# Tuning a minibinder against the flagellar protein FliS

The surface covered by this binder is mostly helical, with a short loop at one side, and it mixes exposed hydrophobic side chains with acidic and basic ones. It belongs to FliS, a flagellar protein from Planctomycetota. The binder is a helical miniprotein of 71 residues.

Target sequence: MVGTKKVGHAYLEQGIMTLNPLQLLIKAYDAGITACNRKDEEKASIVLAELIDSLNFDQAEISNSLFRLYEFCMREIKNGRFDAALKIFKELRGAWLQVQDAA

Starting binder: LSALDALGLDAPGVRRVVERFPPSTPEYLFSYPRRRRDRLSPEWIRGYERALAREEGPEVAEAFVRSLEAA

Structure prediction before any mutation:
Amino acid sequence: MVGTKKVGHAYLEQGIMTLNPLQLLIKAYDAGITACNRKDEEKASIVLAELIDSLNFDQAEISNSLFRLYEFCMREIKNGRFDAALKIFKELRGAWLQVQDAA
Amino acid sequence: LSALDALGLDAPGVRRVVERFPPSTPEYLFSYPRRRRDRLSPEWIRGYERALAREEGPEVAEAFVRSLEAA
Repeated sequence: MVGTKKVGHAYLEQGIMTLNPLQLLIKAYDAGITACNRKDEEKASIVLAELIDSLNFDQAEISNSLFRLYEFCMREIKNGRFDAALKIFKELRGAWLQVQDAA
Repeated sequence: LSALDALGLDAPGVRRVVERFPPSTPEYLFSYPRRRRDRLSPEWIRGYERALAREEGPEVAEAFVRSLEAA
């Protein structure tokens, strides 16, 4: 039986190979926003798992803080509270765009 | 190259976002890595163990490792 893993792989493979790391992160947040607007728990969970799996905790406190925030979003979507995750995705997207523009 | 390599940049805007939202409760420190133990890289697991040791103490990091063995 085909599982849900295939959807997440195809999604990232189409976008990742041609973008710099910040552009990839922003695209992931856009996917999360779209999934939350659709109340699509499965897609929102895939996006969050990929964000979490990509964390490097050797980059100190910001990575740990992001993990806690992503994990909080995961719990919120599993409880049907997509608005909380949506707000966080939008706020993070905006903050990372400012980093991209300043760099 | 992972998006986290960009975290070496000055990112006060991201820090401000993180600080505005409630932190995860301690009871969920192990739940995600337990559910995903077969998919997470050894590097992710070891990195998180070090983060737990630093922020929560070595006994919490040891409990984390044991929780992966028991699950």

At the outset, the binder's second helix lies against the target's I62, L92, A95 and W96. The following loop reaches target R68, L69 and I88, while the third and fourth helices cover target I52, F57 and F67.

All structures here are computer models, and every effect on binding is predicted from them rather than measured. Each trial mutates the binder and compares it with the reference, the best design so far.

## Trial 1: W44H/Y48M

W44H/Y48M is predicted to impair binding severely. In the fourth helix, W44 and Y48 both cover target F57 and F67, and W44 also donates a hydrogen bond to the backbone of target I52. The variant cannot be placed reliably, plausibly because histidine and methionine offer much less flat hydrophobic surface.

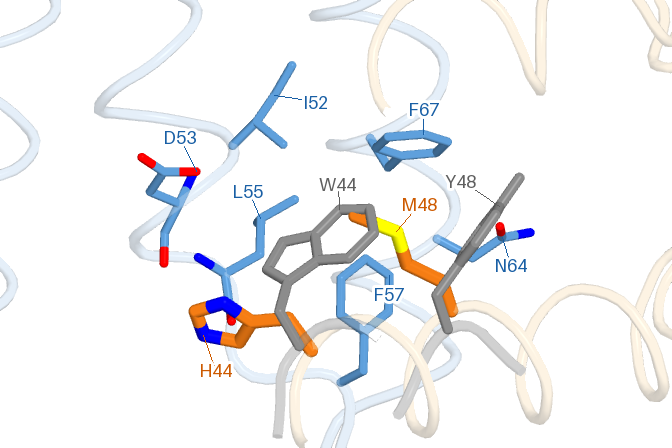
W44H/Y48M near target I52, F57 and F67, with old side chains in gray, new ones in orange and target residues in blue. Only one of the repeated predictions is pictured each time, with dashes for its possible hydrogen bonds; the description keeps to bonds found in a majority of the models.

## Trial 2: L7F/A51Y

With L7F/A51Y, computed binding goes down. F7 in the first helix keeps leucine's contact with target W96 and adds L22. Y51 in the fourth stays against target F57 and hydrogen-bonds to N64. However, binder S24 loses its hydrogen bond to target E71, so the larger rings may gain local contacts at the expense of fit elsewhere.

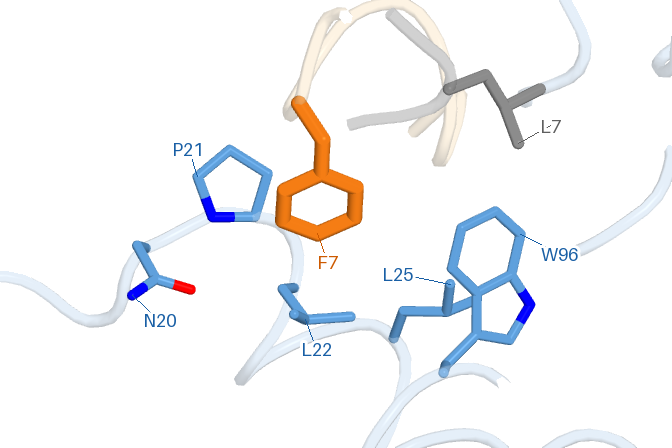
L7F near target L22 and W96, with the old binder superimposed on the new pose.

## Trial 3: L7W/A51P

Predicted binding is far weaker for L7W/A51P, and its docking is uncertain. Tryptophan may be too bulky for leucine's place beside target W96. Proline, lacking a backbone NH, could also distort the fourth helix where it meets target F57.

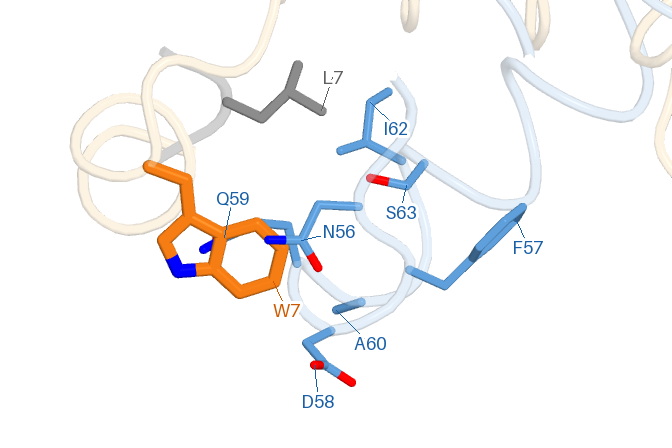
L7W near target Q59, I62 and S63, with the variant superimposed on the earlier pose.

## Trial 4: D10E/R15T

D10E/R15T is predicted to be neutral. Loop position 10 has no consistent target contact with either acid, and threonine gives up only the glancing contact of second-helix R15 with target E61 and I62. Binder V18 gains a contact with target L69, but the reference stays.

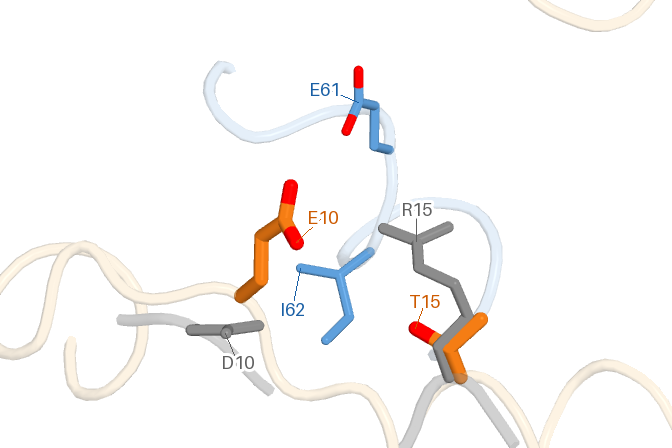
D10E/R15T with target E61 and I62.

## Trial 5: Y28E/W44F

Y28E/W44F is expected to reduce affinity sharply, and no dependable pose emerges. Glutamate might pair with target R75, but it removes the third-helix ring that rests there. Phenylalanine is smaller than W44 and cannot donate its hydrogen bond to the target's I52 backbone. Either loss could be responsible.

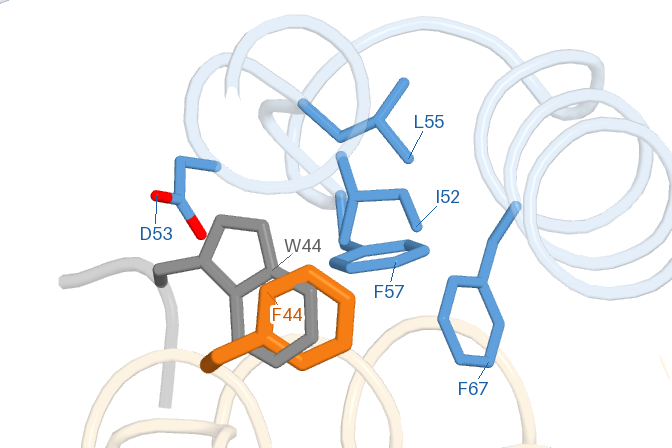
W44F near target I52, F57 and F67.

## Trial 6: L40R/E55D

Computed binding drops steeply with L40R/E55D, leaving the arrangement of the complex in doubt. Loop residue L40 leans against target D53, and the opposite charge of arginine brings no evident rescue. In the fourth helix, aspartate may be too short to keep the hydrogen bond from E55 to target N64.

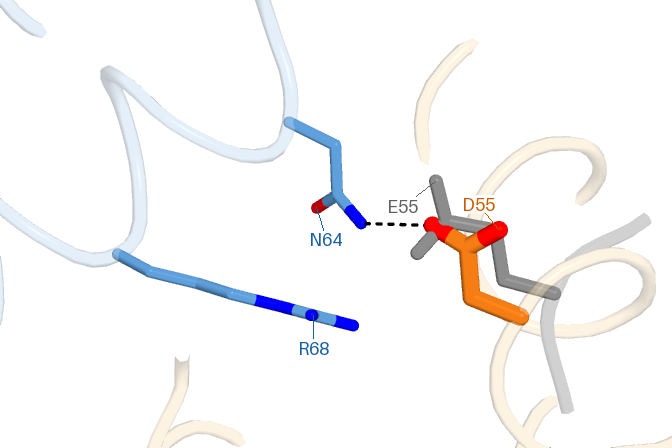
E55D near target N64 and R68.

## Trial 7: V14L/R15P

V14L/R15P is predicted to be deleterious. Like valine, L14 touches target I62, A95 and W96, while P15 has no regular partner. The hydrogen bond from binder S24 to target E71 disappears. Since threonine was tolerated at 15, the likelier causes are proline's backbone constraint or extra bulk at 14 shifting the second helix.

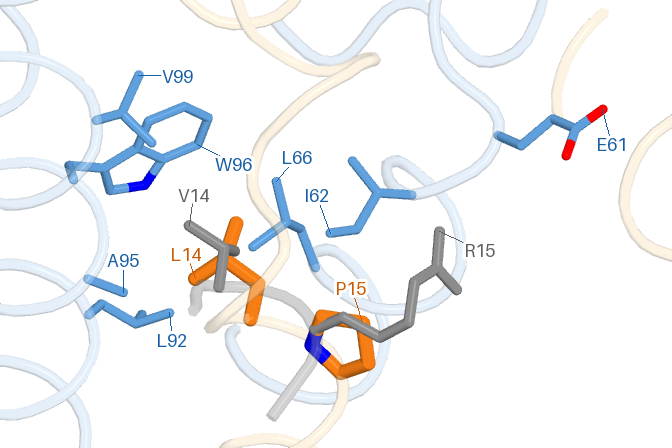
V14L/R15P near target I62, A95 and W96.

## Trial 8: L7I/G47W

For L7I/G47W, predicted binding is much weaker and the pose is unresolved. Isoleucine changes the branching of the side chain beside target W96. The more drastic change is in the fourth helix, where G47 just grazes target F57 and may leave no room for tryptophan.

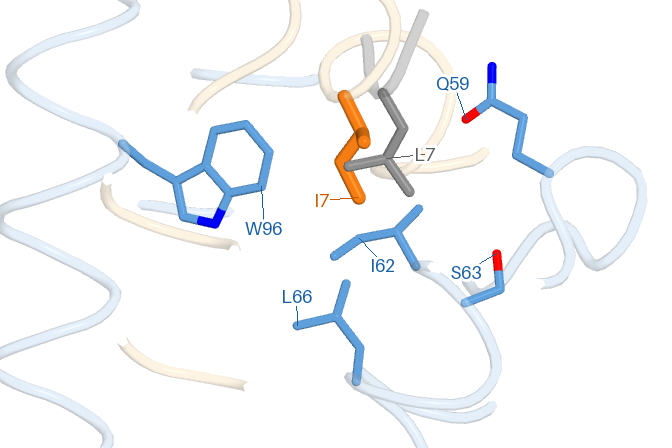
L7I near target I62, L66 and W96.

## Trial 9: S24M/Y32V

S24M/Y32V is expected to reduce affinity greatly, with no trustworthy model of the complex. Methionine lacks the hydroxyl of loop residue S24, which hydrogen-bonds to target E71 and the R68 backbone. Valine probably cannot span target I52, F67 and E71 as Y32 does from the third helix.

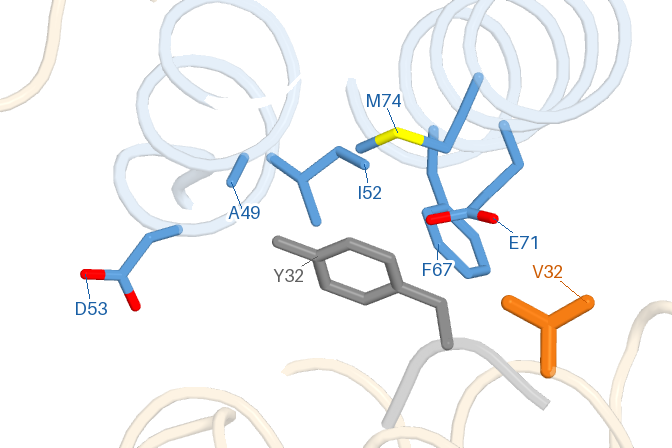
Y32V near target I52, F67 and E71.

## Trial 10: R39D/L40H

A large fall in computed binding follows R39D/L40H, whose placement is unclear. R39, ending the third helix, has no persistent target partner, so contacts explain little here. An acid near target D53 could be repelled, or, as in trial 6, losing the leucine beside D53 could unsettle the loop.

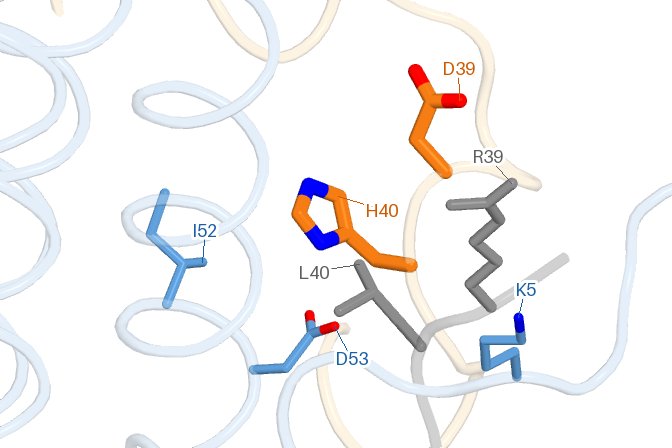
R39D/L40H near target K5, I52 and D53.

## Trial 11: L4Y/E56D

L4Y/E56D is predicted to be strongly deleterious and yields no convincing pose. Tyrosine adds bulk where first-helix L4 meets target S54. Aspartate keeps the charge of fourth-helix E56 but shortens its reach, which may break the salt bridge to target R68.

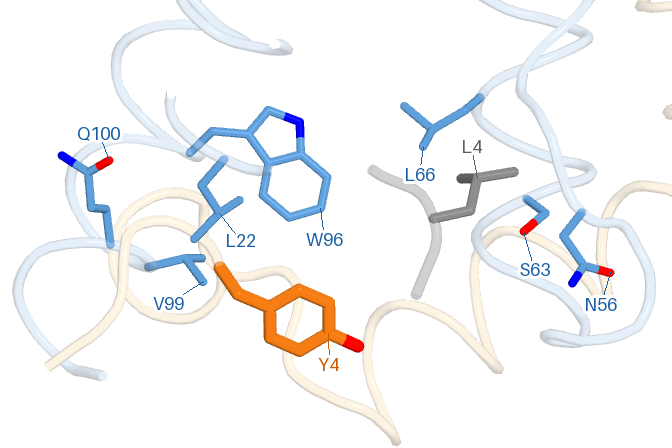
L4Y near target L66, W96 and V99, with the variant superimposed on the earlier pose.

## Trial 12: Y32R/G47S

Predicted binding is far weaker with Y32R/G47S, and the binder's position is unsettled. Arginine could pair with target E71, but is probably a poor substitute for a ring over I52 and F67. Even serine might crowd target F57 at position 47. Both positions have now changed twice with large predicted losses, though never alone.

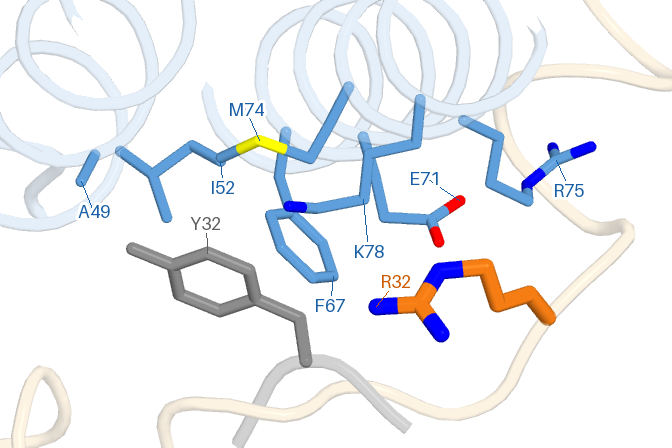
Y32R near target I52, F67 and E71, with the variant superimposed on the earlier pose.

## Trial 13: F21Y/P33L

F21Y/P33L is expected to enhance affinity. In the loop, Y21 keeps the ring against target L69 and I88, loses the contact with K87 and adds a hydrogen bond to E91. In the third helix, L33 rests against target F67, which proline only brushed. Binder L29 also gains target F67 and E71, and binder E55 gains target E61.

The added hydroxyl and fuller hydrophobic cover could both contribute. The two mutations carry forward in the new reference.

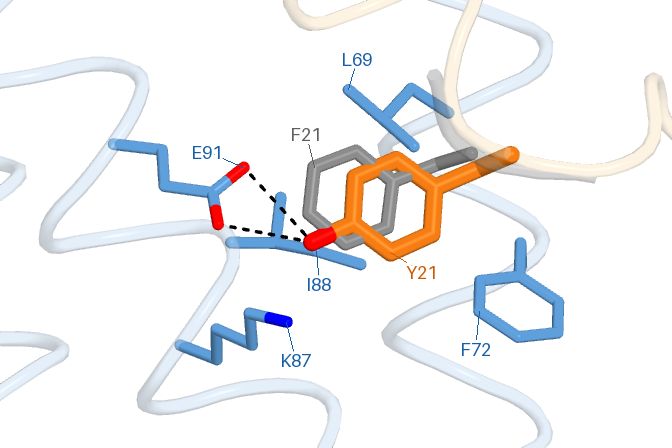
F21Y near target L69, I88 and E91.

## Trial 14: S2T/E55Q

Computed binding is essentially unchanged by S2T/E55Q, and the reference stands. T2 in the first helix only skims target L24 and S54, and binder L1 loses target P21. Q55 retains glutamate's contact with target E61 and hydrogen bond to N64. Taken with trial 6, this suggests that length matters more than charge at 55.

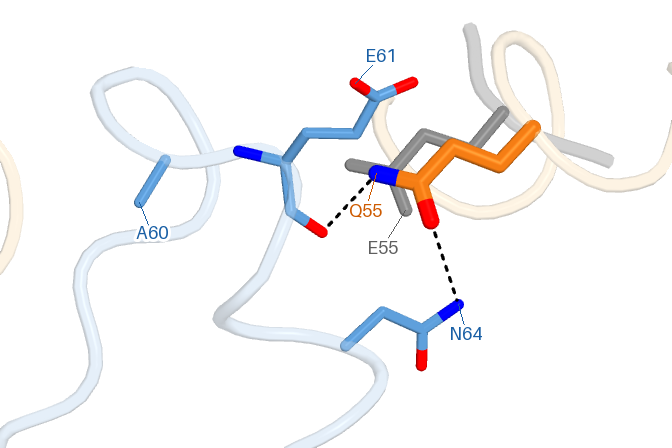
E55Q near target E61 and N64.

## Trial 15: L52P/R54H

L52P/R54H is predicted to impair binding heavily, and the complex is poorly defined. L52 has only a marginal contact with target N64, but proline could kink the fourth helix. Histidine may also fall short of the target's F57 backbone, to which R54 hydrogen-bonds.

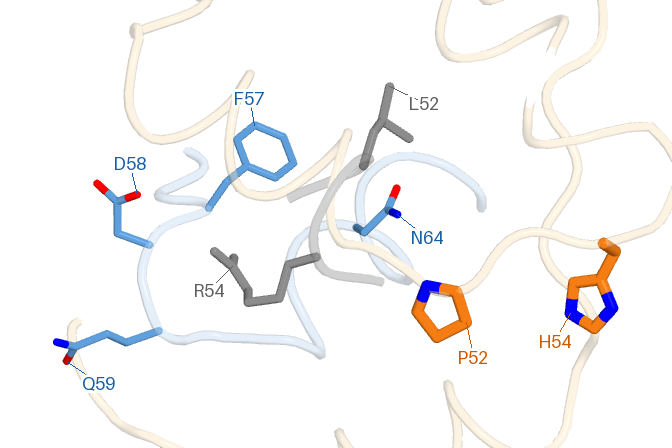
L52P/R54H near target F57 and N64, with the variant superimposed on the earlier pose.

## Trial 16: G13V/S24Y

With G13V/S24Y, computed binding goes down sharply and no pose is secure. Valine adds bulk where second-helix G13 passes close to target A95. S24 now hydrogen-bonds to target E71, R75 and the R68 backbone, in a niche that may be too tight for tyrosine, as perhaps for methionine earlier.

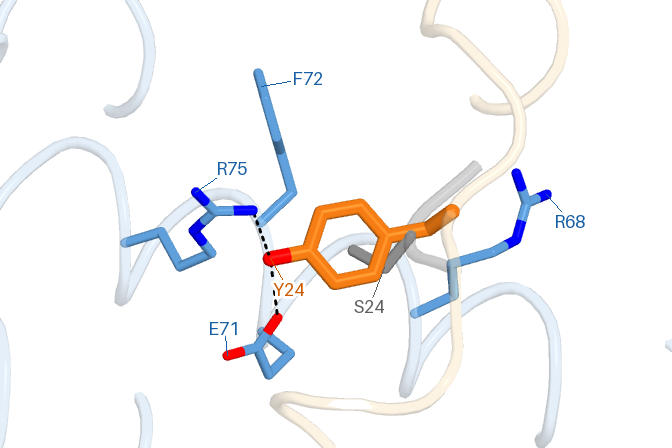
S24Y near target R68, E71 and R75.

## Trial 17: D5L/Y28R

D5L/Y28R is expected to reduce affinity greatly. In the first helix, leucine trades the hydrogen bond from D5 to target N56 for faint contacts with target L25, S54 and I62. R28 still lies against target R75, but this brings two positive charges together. Repulsion and the lost hydrogen bond are both plausible causes.

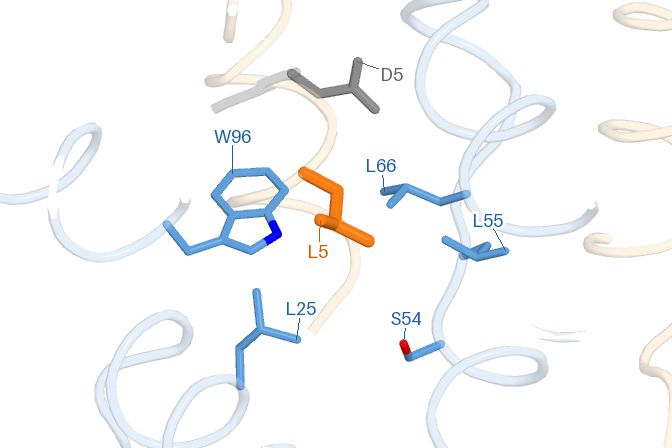
D5L near target L25, S54 and L66, with the old binder superimposed on the new pose.

## Trial 18: P26D/E69R

Predicted binding is stronger with P26D/E69R. Early in the third helix, D26 forms a salt bridge with target R68, where proline had no lasting contact. Nearby, binder S24 gains backbone-mediated hydrogen bonds with target R68 and F72, and binder A3 replaces L1 against target P21.

Position 69, in the fifth helix, has no regular target contact before or after. The salt bridge is thus the likelier explanation, though it is not tested alone. Both mutations join the reference.

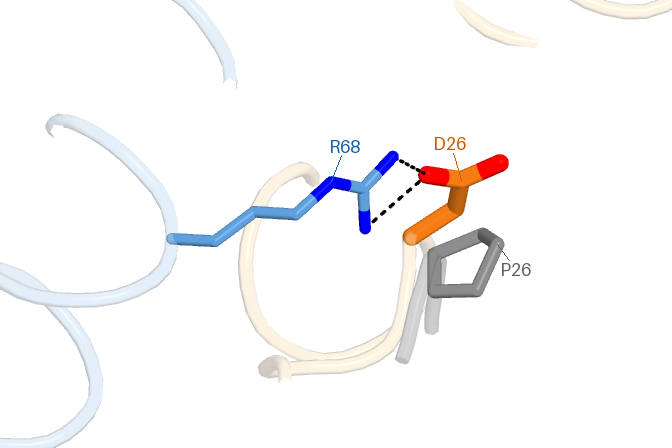
P26D with target R68.

## Trial 19: L4N/R36Q

L4N/R36Q is predicted to be neutral, so it is not kept. L4, which in the reference contacts target L66 and W96, gives way to an asparagine that hydrogen-bonds to the target backbone at S54 and N56. Neighboring first-helix contacts rearrange, suggesting that this end can settle in different ways. In the third helix, Q36 loses only a slight contact with target A49.

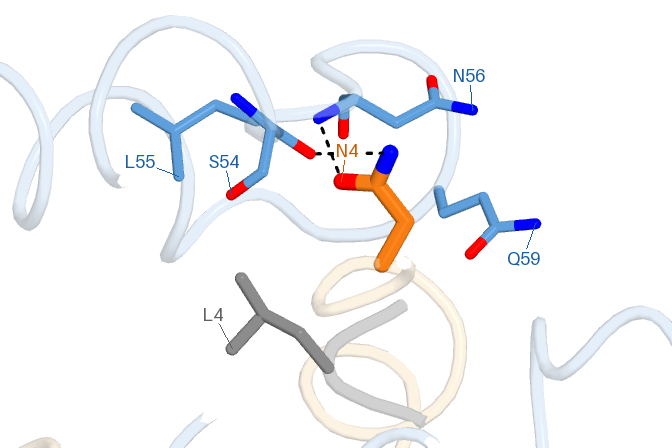
L4N near target S54, L55 and N56, with the old binder superimposed on the new pose.

## The resulting design

The best design is that of trial 18, carrying F21Y/P26D/P33L/E69R. Its predicted binding is much stronger than that of the starting binder, and its interface is modelled with confidence.

Final binder: LSALDALGLDAPGVRRVVERYPPSTDEYLFSYLRRRRDRLSPEWIRGYERALAREEGPEVAEAFVRSLRAA

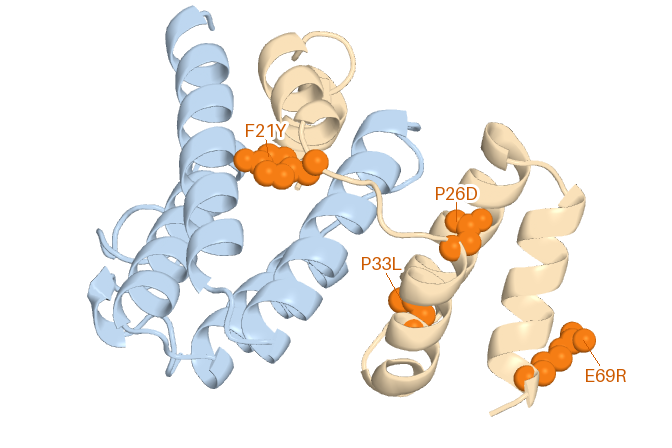
The final complex, with the target in pale blue, the binder in pale orange and side chains that differ from the start as orange spheres.

## What this target wants from a binder

Because mutations come in pairs, preferences at single positions are inferences. The predictions favor broad hydrophobic cover over target I52, F57 and F67, supplied by aromatic side chains at binder positions 32, 44 and 48 and leucines at 29 and 33. They also favor valine at 14, against target I62, A95 and W96, and tyrosine at 21, whose ring meets target L69 and I88 while its hydroxyl reaches E91.

Around target R68, the models favor acids at binder positions 26 and 56 and a small hydrogen-bonding serine at 24. Target R75 is best matched here by the uncharged ring of binder Y28, and target N64 by glutamate or glutamine at 55. Binder L7 and L40 are worth retaining, while positions 2, 4, 10, 15 and 36 each appear to tolerate a polar substitution.

The predictions argue against shrinking the central aromatics, adding bulk at binder positions 13, 24 or 47, shortening the acids at 55 and 56, putting proline within the contacting helices, and placing a positive charge against target R75.